User: These are the two chains I'm working from, a target and a binder meant to grip it.
Target, a lipocalin from the Rhipicephalinae, a group of hard ticks: MKILIIVLATGLASGSFDYTGRATMQDFKTFLQAGSKIYLYYRSYSRQMNGGDPKCIYINHVTVLNATSFAYTEGYRKPDGRSIVYTVRARISKNYSADSPPVIRATRSGLQRKYRFEYFDTMAACAVITFSDGKCTTKCELHIWAGNVASGPSENCKREYDYSCPGRKMYQVYDNTCF
Starting binder, 68 residues: QEEEDYSDPALDRLKREALERAGLPYDPELAEEMRELLAFAKGGGPDGVRAFVRLLRNDPEFLAQFRQ

A model of the two together, with the target as the first chain:
């Protein structure tokens, strides 16, 4: 009788559930702590308000509440030129048993939105964040630190944005009037 | 080109009815704020939209935030 020897393959670090290009929990913490505004530069969807789409959308004034929880202000300019600002609380988590990005649960006015933190370019300080609206359609956002916004998003961030939302429009919601 | 649909006739009716029960006017400014909150809630998936509907129907403190 022959003994079957099972060879256990170990040391495989990559693949879909451990992909080296995927953003980490620490990448999100680093990105969120810009020390200045973080602008929404591109998004794959428009939001019609009275008179058009909002512009100059940003995050600022980040406060670390604990290891996984943050508070910040979010703001935007309405089509009529008025600025709106409100508080958001966010909690980040990651399922280490799956090949999935960190999940951000952001709460505004008692309502929650669930984001995925897809990609962070450390050198360019830009990130790709996605969410699904009730129709299972992926929506994409490209964010960038104010200190890097004049250079625009890196080619890496634009590529990852397009990978996440292939064939979708790229609405630019930042321009130099926002600075 | 695909545009975000921020209007849903059934949800618009629910918003108007909730505001009327709260004694709040359904003017353009308030309608815009409600659309923004609904758009945010949609990013929580079906659970997010259900939470928005529950707040409109059942939470007078949610509606009270619009009096200020």
Where does the binder sit, and how solid is the evidence?

Expert: It sits on a patch of neighbouring strands and loops. At the centre is the target's Leu111, with Ala106, Arg108 and Arg113 around it. The binder covers these with Phe40 and Leu37 from its helix 2, helped by Phe52, Leu55 and Phe62. To one side, the target's Arg47, Lys78 and Arg82 face the binder's Glu36, Glu32 and Glu29. Every structure and every verdict on binding here is computed; nothing has been measured.

User: Start with helix 3. Assume Ala51→Gln were introduced. Is binding to the target predicted to drop?

Expert: No, it's predicted to rise. Ala51 only grazes the target's Leu111, whereas Gln51 packs against it, and the binder's Leu55 now also touches Gly110. The longer side chain probably helps by covering more of Leu111. Gln51 joins the working design.

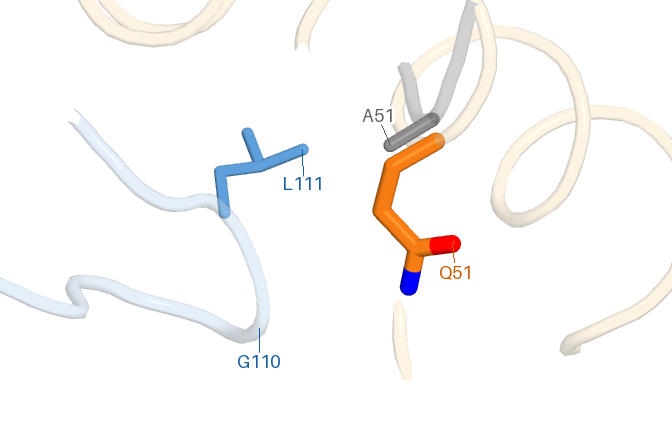
Ala51→Gln near the target's Gly110 and Leu111, with the old side chain in gray, the new one in orange and the target's residues in blue. Throughout, dashed lines are the polar contacts of just the one model drawn; the text counts only contacts that most of the models share.

User: One helical turn along is Leu55. Is the Leu55→Lys variant a stronger binder than the working design?

Expert: No, it's predicted to be weaker. Leu55 packs on the target's Gly110 and Leu111, and Lys55 still touches both, so the contacts alone don't show the cost. A likely reason is that a charged side chain suits a greasy neighbour like Leu111 less well. Leu55 stays.

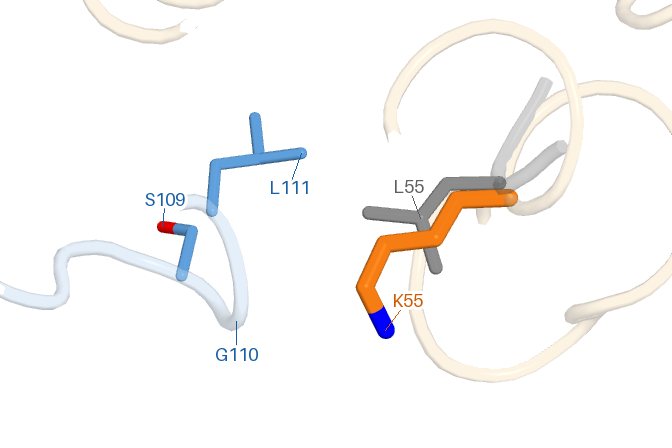
Leu55→Lys beside the target's Ser109, Gly110 and Leu111.

User: Gly43 is at the end of helix 2. What's the likely effect of Gly43→Ala?

Expert: Likely a large loss in binding. In the working design, Gly43 forms a backbone-to-backbone hydrogen bond with the target's Lys114. With Ala43, the prediction no longer places the binder reliably, so there are no new contacts to read. Even one added methyl may be too much in this spot. Gly43 stays.

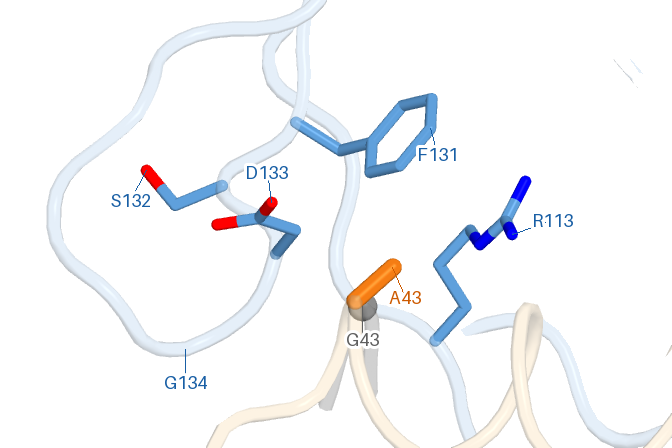
Gly43→Ala, laid onto the earlier design's pose, near the target's Arg113, Phe131, Ser132, Asp133 and Gly134.

User: Now the charged side of helix 2. Does the Glu32→Ile variant bind the target more tightly than the working design does?

Expert: No, less tightly, by prediction. Glu32 makes a salt bridge with the target's Lys78, hydrogen-bonds to the backbone of Asn50 and packs on Met49. Ile32 keeps only the Met49 contact, since it has no charge or polar group to offer. Phe40's backbone hydrogen bond to Arg113 disappears too. Glu32 stays.

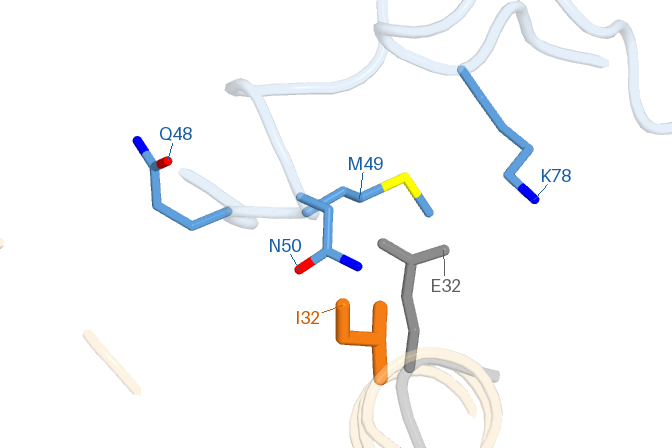
Glu32→Ile near the target's Gln48, Met49, Asn50 and Lys78.

User: I'd be much obliged if you could tell me whether Glu36→Gln + Lys42→Gln, both in helix 2, improves the affinity of this binder for the target.

Expert: No, the predicted affinity drops. Gln36 still packs on the target's Arg47 and Met49 but, being neutral, loses Glu36's salt bridge with Arg47. At position 42, Lys and Gln alike only skim Ser132, Asp133 and Gly134. Elsewhere, Arg35 gains a hydrogen bond to the backbone of Gln48, while Glu32 loses its salt bridge with Lys78. The missing charge pairs probably matter, though the two mutations aren't separated. Neither is kept.

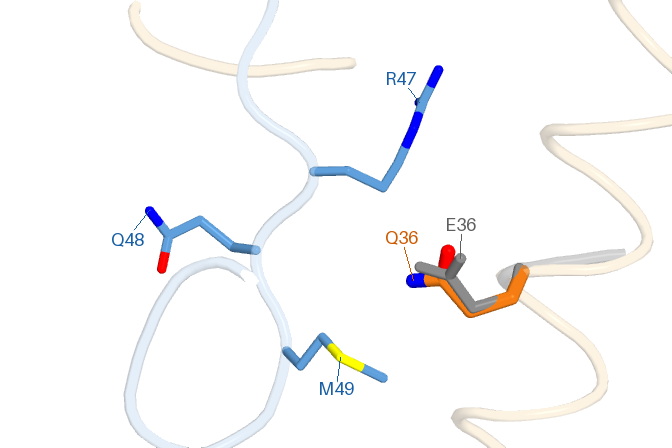
Glu36→Gln near the target's Arg47, Gln48 and Met49.

User: Assume Phe40→Trp + Gly43→Ala were introduced. Is binding to the target predicted to drop?

Expert: Yes, it's predicted to drop a long way. Trp40 packs on the same target residues as Phe40 did, Ala106, Arg108, Leu111, Gln112 and Arg113, but its backbone hydrogen bond to Arg113 is gone. Ala43 swaps the backbone bond with Lys114 for packing on Arg113 and Phe131. Glu29, Glu32 and Ala39 each lose a polar contact as well. Ala43 is a plausible culprit, given its earlier result alone, but this pair can't prove it. The working design is unchanged.

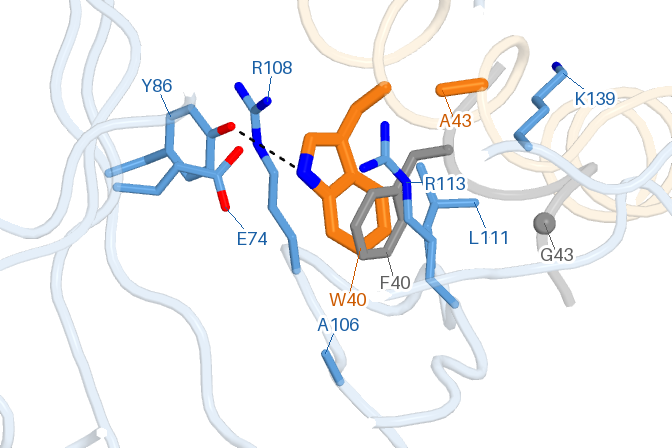
Phe40→Trp and Gly43→Ala near the target's Glu74, Tyr86, Ala106, Arg108, Leu111, Arg113 and Lys139.

User: Is the Phe40→Glu variant a stronger binder than the working design?

Expert: No, it's predicted to be far weaker. Phe40 lies at the heart of the interface, against Ala106, Leu111 and their neighbours. With Glu40 the binder has no dependable placement, so its contacts can't be described. A negative charge probably fits badly where an aromatic ring was covering greasy residues. Phe40 stays.

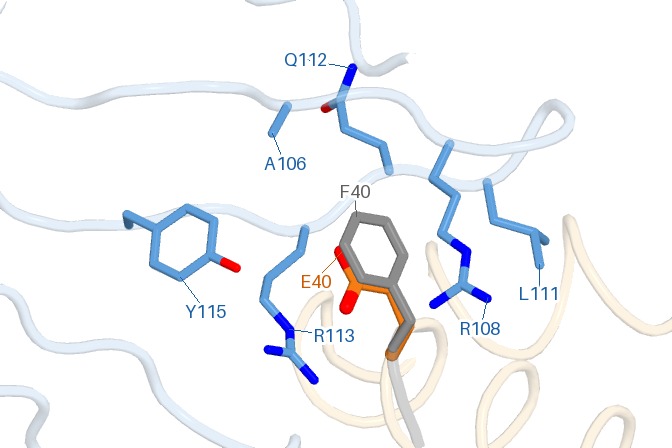
Phe40→Glu, laid onto the earlier design's pose, near the target's Ala106, Arg108, Leu111, Gln112, Arg113 and Tyr115.

User: What's the likely effect of Glu32→Lys + Lys42→Pro?

Expert: Likely a large loss in binding, again without a trustworthy pose. Glu32 pairs with the target's Lys78, and Lys32 would put like charge there, which should repel. Pro42 sits in a helix, where proline is usually disruptive. Either could be to blame, and the pair doesn't say which. Both original residues stay.

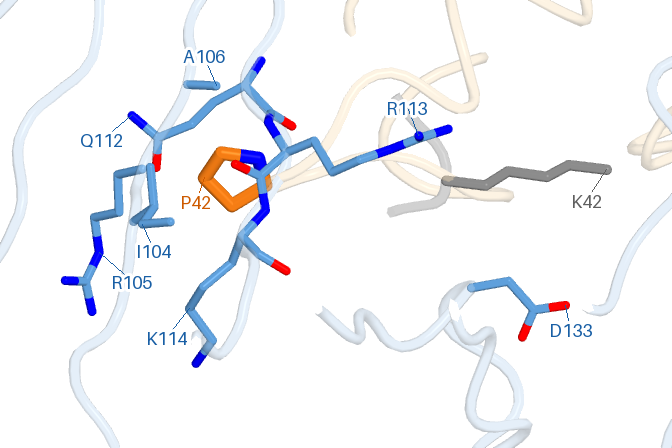
Lys42→Pro, laid onto the earlier design's pose, near the target's Ile104, Arg105, Ala106, Gln112, Arg113, Lys114 and Asp133.

User: Glu4 is in the loop at the binder's start. Does the Glu4→Tyr + Phe40→Trp variant bind the target more tightly than the working design does?

Expert: Yes, more tightly, by prediction. Glu4 has no steady contact, while Tyr4 packs on the target's Gly134 and hydrogen-bonds to the backbone of Asp133. Trp40 keeps the backbone hydrogen bond to Arg113, adds a side-chain one to the backbone of Leu111, and reaches Val88, though it gives up Gln112. Larger aromatic surface may help at both places, but the gain belongs to the pair. Tyr4 and Trp40 enter the working design.

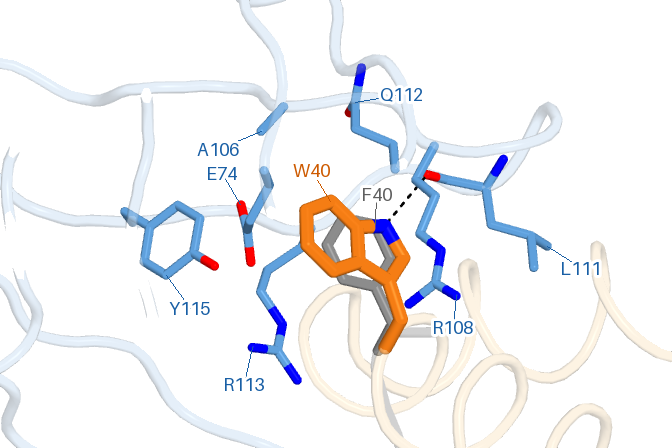
Phe40→Trp near the target's Glu74, Ala106, Arg108, Leu111, Gln112, Arg113 and Tyr115.

User: I'd be much obliged if you could tell me whether Glu32→Tyr + Trp40→Tyr improves the affinity of this binder for the target.

Expert: No, the predicted affinity falls sharply. Tyr32 packs on the target's Arg47, Gln48, Met49, Pro54 and Tyr76, but it can't replace Glu32's salt bridge with Lys78, and the hydrogen bonds at Asn50 go too. Tyr40 bonds to the backbone of Ala106 but loses Val88 and both of Trp40's hydrogen bonds. Tyr4's contacts also vanish. More packing at position 32 evidently doesn't make up for all this, though the two mutations can't be told apart. Glu32 and Trp40 stay.

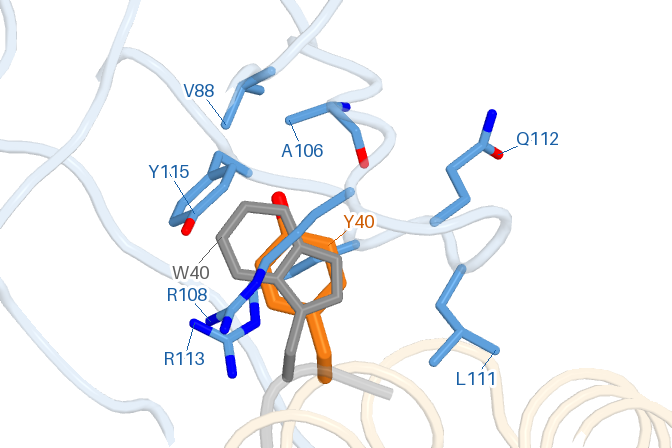
Trp40→Tyr near the target's Val88, Ala106, Arg108, Leu111, Gln112, Arg113 and Tyr115.

User: Gly48 is in helix 3. Assume Gly48→His were introduced. Is binding to the target predicted to drop?

Expert: Yes, it's predicted to drop heavily. Gly48 and His48 both merely brush the target's Leu111, so the local contacts don't explain it. The changes are farther off: Tyr4 loses its hold on Asp133 and Gly134, and Glu36 loses its salt bridge with Arg47, while Leu37 gains Ser109. The much bulkier side chain may disturb how the binder sits. Gly48 stays.

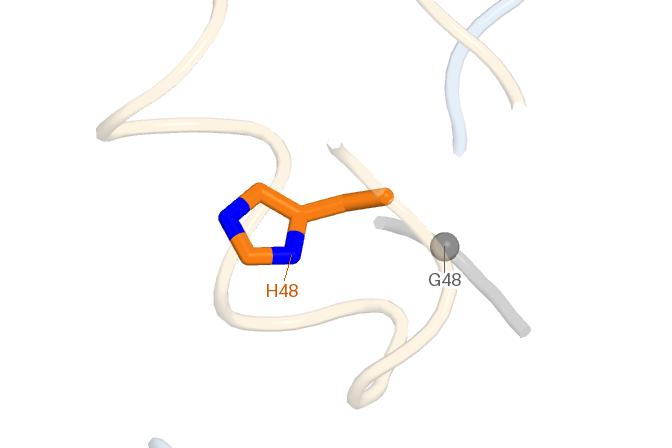
Gly48→His, with no target residue close enough to be drawn.

User: Is the Glu29→Met + Glu32→Met variant a stronger binder than the working design?

Expert: No, it's predicted to be far weaker. Glu29 has a salt bridge with the target's Arg82, and Glu32 has one with Lys78. Met29 packs on Lys78 instead, and Met32 keeps only its packing on Met49 and Asn50. Glu33 picks up a salt bridge with Lys78, but Tyr4 loses its contacts. Uncharged side chains probably suit this basic patch poorly. Both glutamates stay.

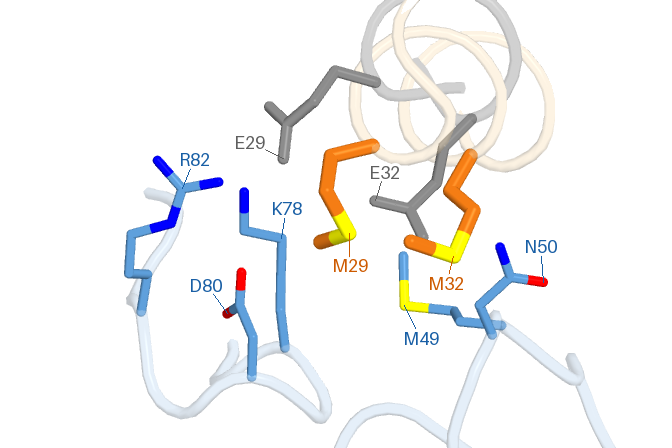
Glu29→Met and Glu32→Met near the target's Met49, Asn50, Lys78, Asp80 and Arg82.

User: What's the likely effect of Arg35→Leu + Gln65→Leu, in helices 2 and 4?

Expert: Likely a large loss in binding. Arg35 hydrogen-bonds to the target's Asn50, and Gln65 to Ser109. Leucine's side chain can do neither. The prediction gives no reliable pose for the double variant, so what replaces those bonds is unknown, as is each mutation's share. Both polar residues stay.

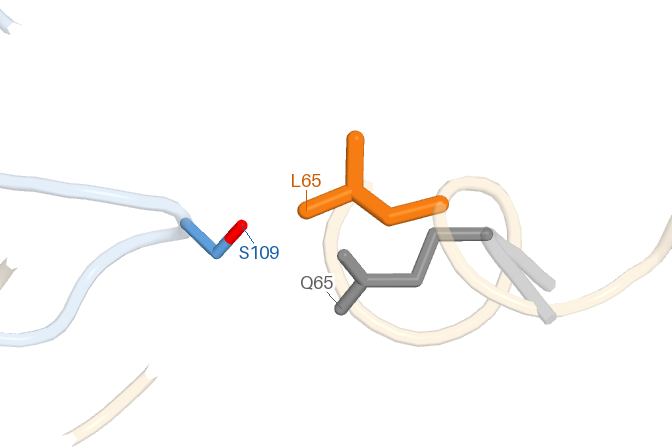
Gln65→Leu, laid onto the earlier design's pose, near the target's Ser109.

User: Does the Lys15→Leu + Lys42→Ile variant bind the target more tightly than the working design does?

Expert: Yes, more tightly, by prediction. Position 15, in helix 1, has no steady target contact before or after. Lys42 only skims the target, while Ile42 forms a backbone-to-backbone hydrogen bond with Gly134. The binder's first residues also engage: Glu2's backbone bonds to Thr137, and Glu3 forms salt bridges with Lys139 and Arg168. Against that, Tyr4 loses its bond to Asp133, Glu29 its salt bridge with Arg82, and Glu32 its packing on Met49. The new charge pairs may tip the balance, but neither mutation can claim the gain alone. Leu15 and Ile42 are carried forward.

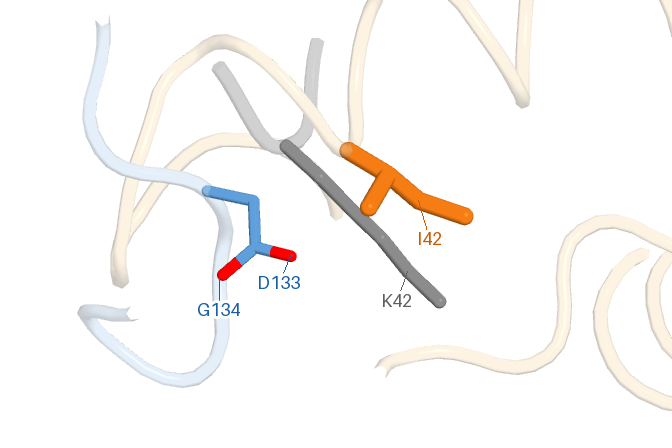
Lys42→Ile near the target's Asp133 and Gly134.

User: I'd be much obliged if you could tell me whether Leu24→Arg, in a loop, improves the affinity of this binder for the target.

Expert: No, the predicted affinity drops sharply. Neither Leu24 nor Arg24 has a steady target contact. The contacts of Glu2 and Glu3 with Thr137, Lys139 and Arg168 vanish, while Glu29 regains Arg82, Glu32 regains Met49 and Glu36 packs on Tyr76. That mixed exchange doesn't explain so large a fall. Leu24 stays.

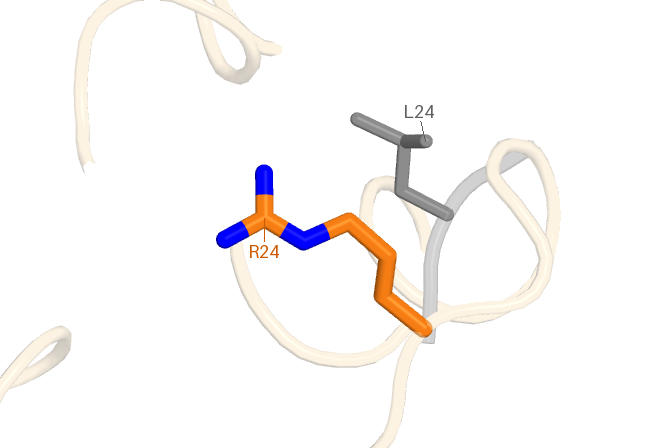
Leu24→Arg, with the old binder laid onto the new pose and no target residue close enough to be drawn.

User: Assume Tyr6→Ala + Arg50→Glu were introduced. Is binding to the target predicted to drop?

Expert: Yes, it's predicted to drop. Tyr6, in the opening loop, packs on the target's Arg47 and hydrogen-bonds to Asp133. Ala6 is too small for either and keeps only the backbone hydrogen bond to Arg47. Position 50, in helix 3, touches nothing steadily in either form. Glu2 and Glu3 lose their contacts, while Ala39 gains Arg47 and Trp40 gains Tyr86. The lost tyrosine looks the likelier cause, but the pair leaves that open. Both mutations are dropped.

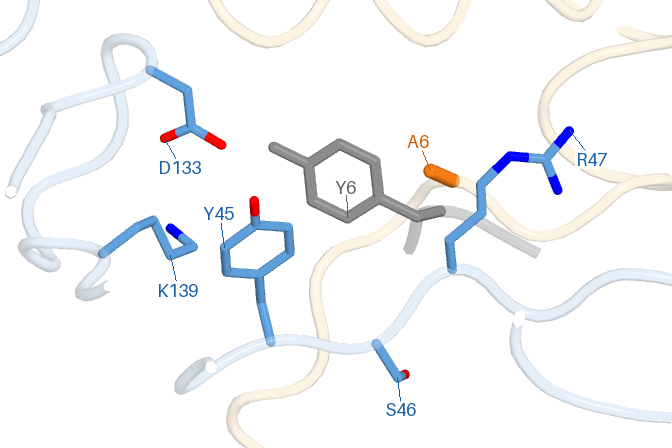
Tyr6→Ala near the target's Tyr45, Ser46, Arg47, Asp133 and Lys139.

User: Is the Asp5→Gly + Tyr6→Ala variant a stronger binder than the working design?

Expert: No, it's predicted to be far weaker. Gly5 comes near Ser46, Arg47 and Gln48, where Asp5 had no steady contact. Ala6 shifts to a backbone-to-backbone bond with Gln48 and packs on Met49, giving up Tyr6's contacts with Arg47 and Asp133. Glu36 gains Tyr76 and a salt bridge with Arg108, but Glu2, Glu3 and Tyr4 all lose contacts. Glycine's flexibility may add to the loss of the aromatic ring. Asp5 and Tyr6 stay.

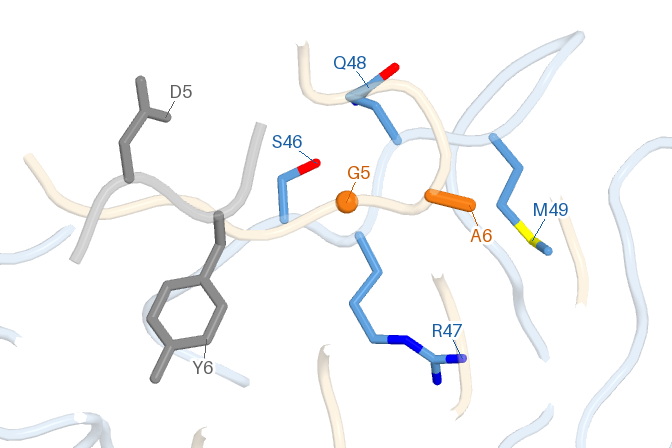
Asp5→Gly and Tyr6→Ala near the target's Ser46, Arg47, Gln48 and Met49, with the old binder laid onto the new pose.

User: What's the likely effect of Gly43→Ala + Pro46→Ser?

Expert: Likely a loss in binding. Gly43 and Ala43 both make only glancing contact here. Pro46, in the loop after helix 2, packs on the target's Cys136, while Ser46 just skims Ser132 and Gly134. Glu36 loses its salt bridge with Arg47, and Ala39 and Ile42 lose their backbone hydrogen bonds to Arg113 and Gly134. Gains by Glu3, Ala39 and Trp40 don't appear to compensate. The smaller, more polar serine may hold Cys136 less well, but the two effects are mixed. Gly43 and Pro46 stay.

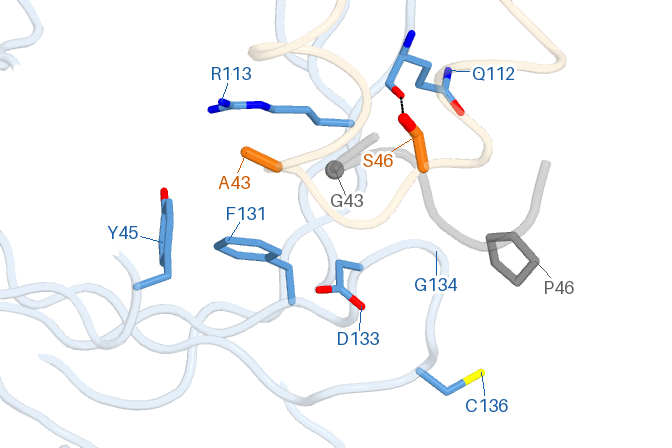
Gly43→Ala and Pro46→Ser near the target's Tyr45, Gln112, Arg113, Phe131, Asp133, Gly134 and Cys136.

User: Which design comes out best overall, then?

Expert: The one that took in Leu15 and Ile42. It differs from the start by Glu4→Tyr, Lys15→Leu, Phe40→Trp, Lys42→Ile and Ala51→Gln, and is predicted to bind far better than the start.
Best design: QEEYDYSDPALDRLLREALERAGLPYDPELAEEMRELLAWAIGGGPDGVRQFVRLLRNDPEFLAQFRQ

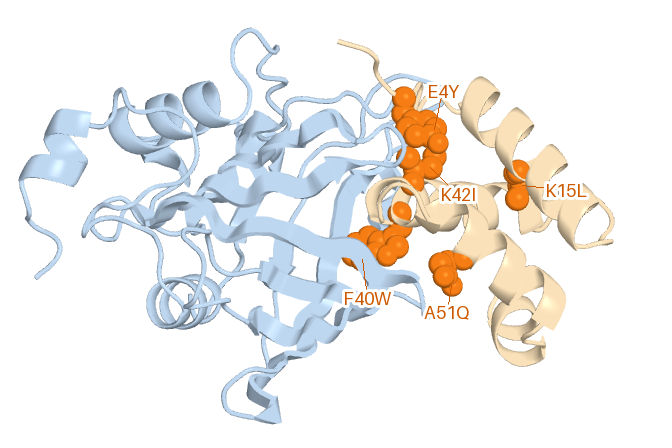
The whole final complex, with the target in pale blue, the binder in pale orange and the side chains that differ from the start as orange spheres.

User: What does this target want from a binder?

Expert: The predictions favor a large aromatic at position 40, over Ala106, Leu111 and Arg113. Trp is in the best design, Glu fares very badly, and Tyr does so alongside a change at 32. Around Leu111, they favor a greasy Leu55 over Lys, and Gln over Ala at 51.

Facing Lys78, Arg82 and Arg47, they favor acids. Glu32 outdoes every replacement tried, whether greasy, aromatic or basic, though only Ile was tested alone. Glu29 and Glu36 look useful too, but were changed only in pairs. Tyr6, beside Arg47 and Asp133, also seems worth keeping, and Tyr4 and Ile42 came in with gains shared with other mutations.

As for what to avoid, Gly43 is best left alone: Ala is predicted to hurt there by itself and in both pairs. Gly48 and Leu24 are also poor places for bulk or charge, even though they hardly touch the target. Contacts alone, then, don't settle every case.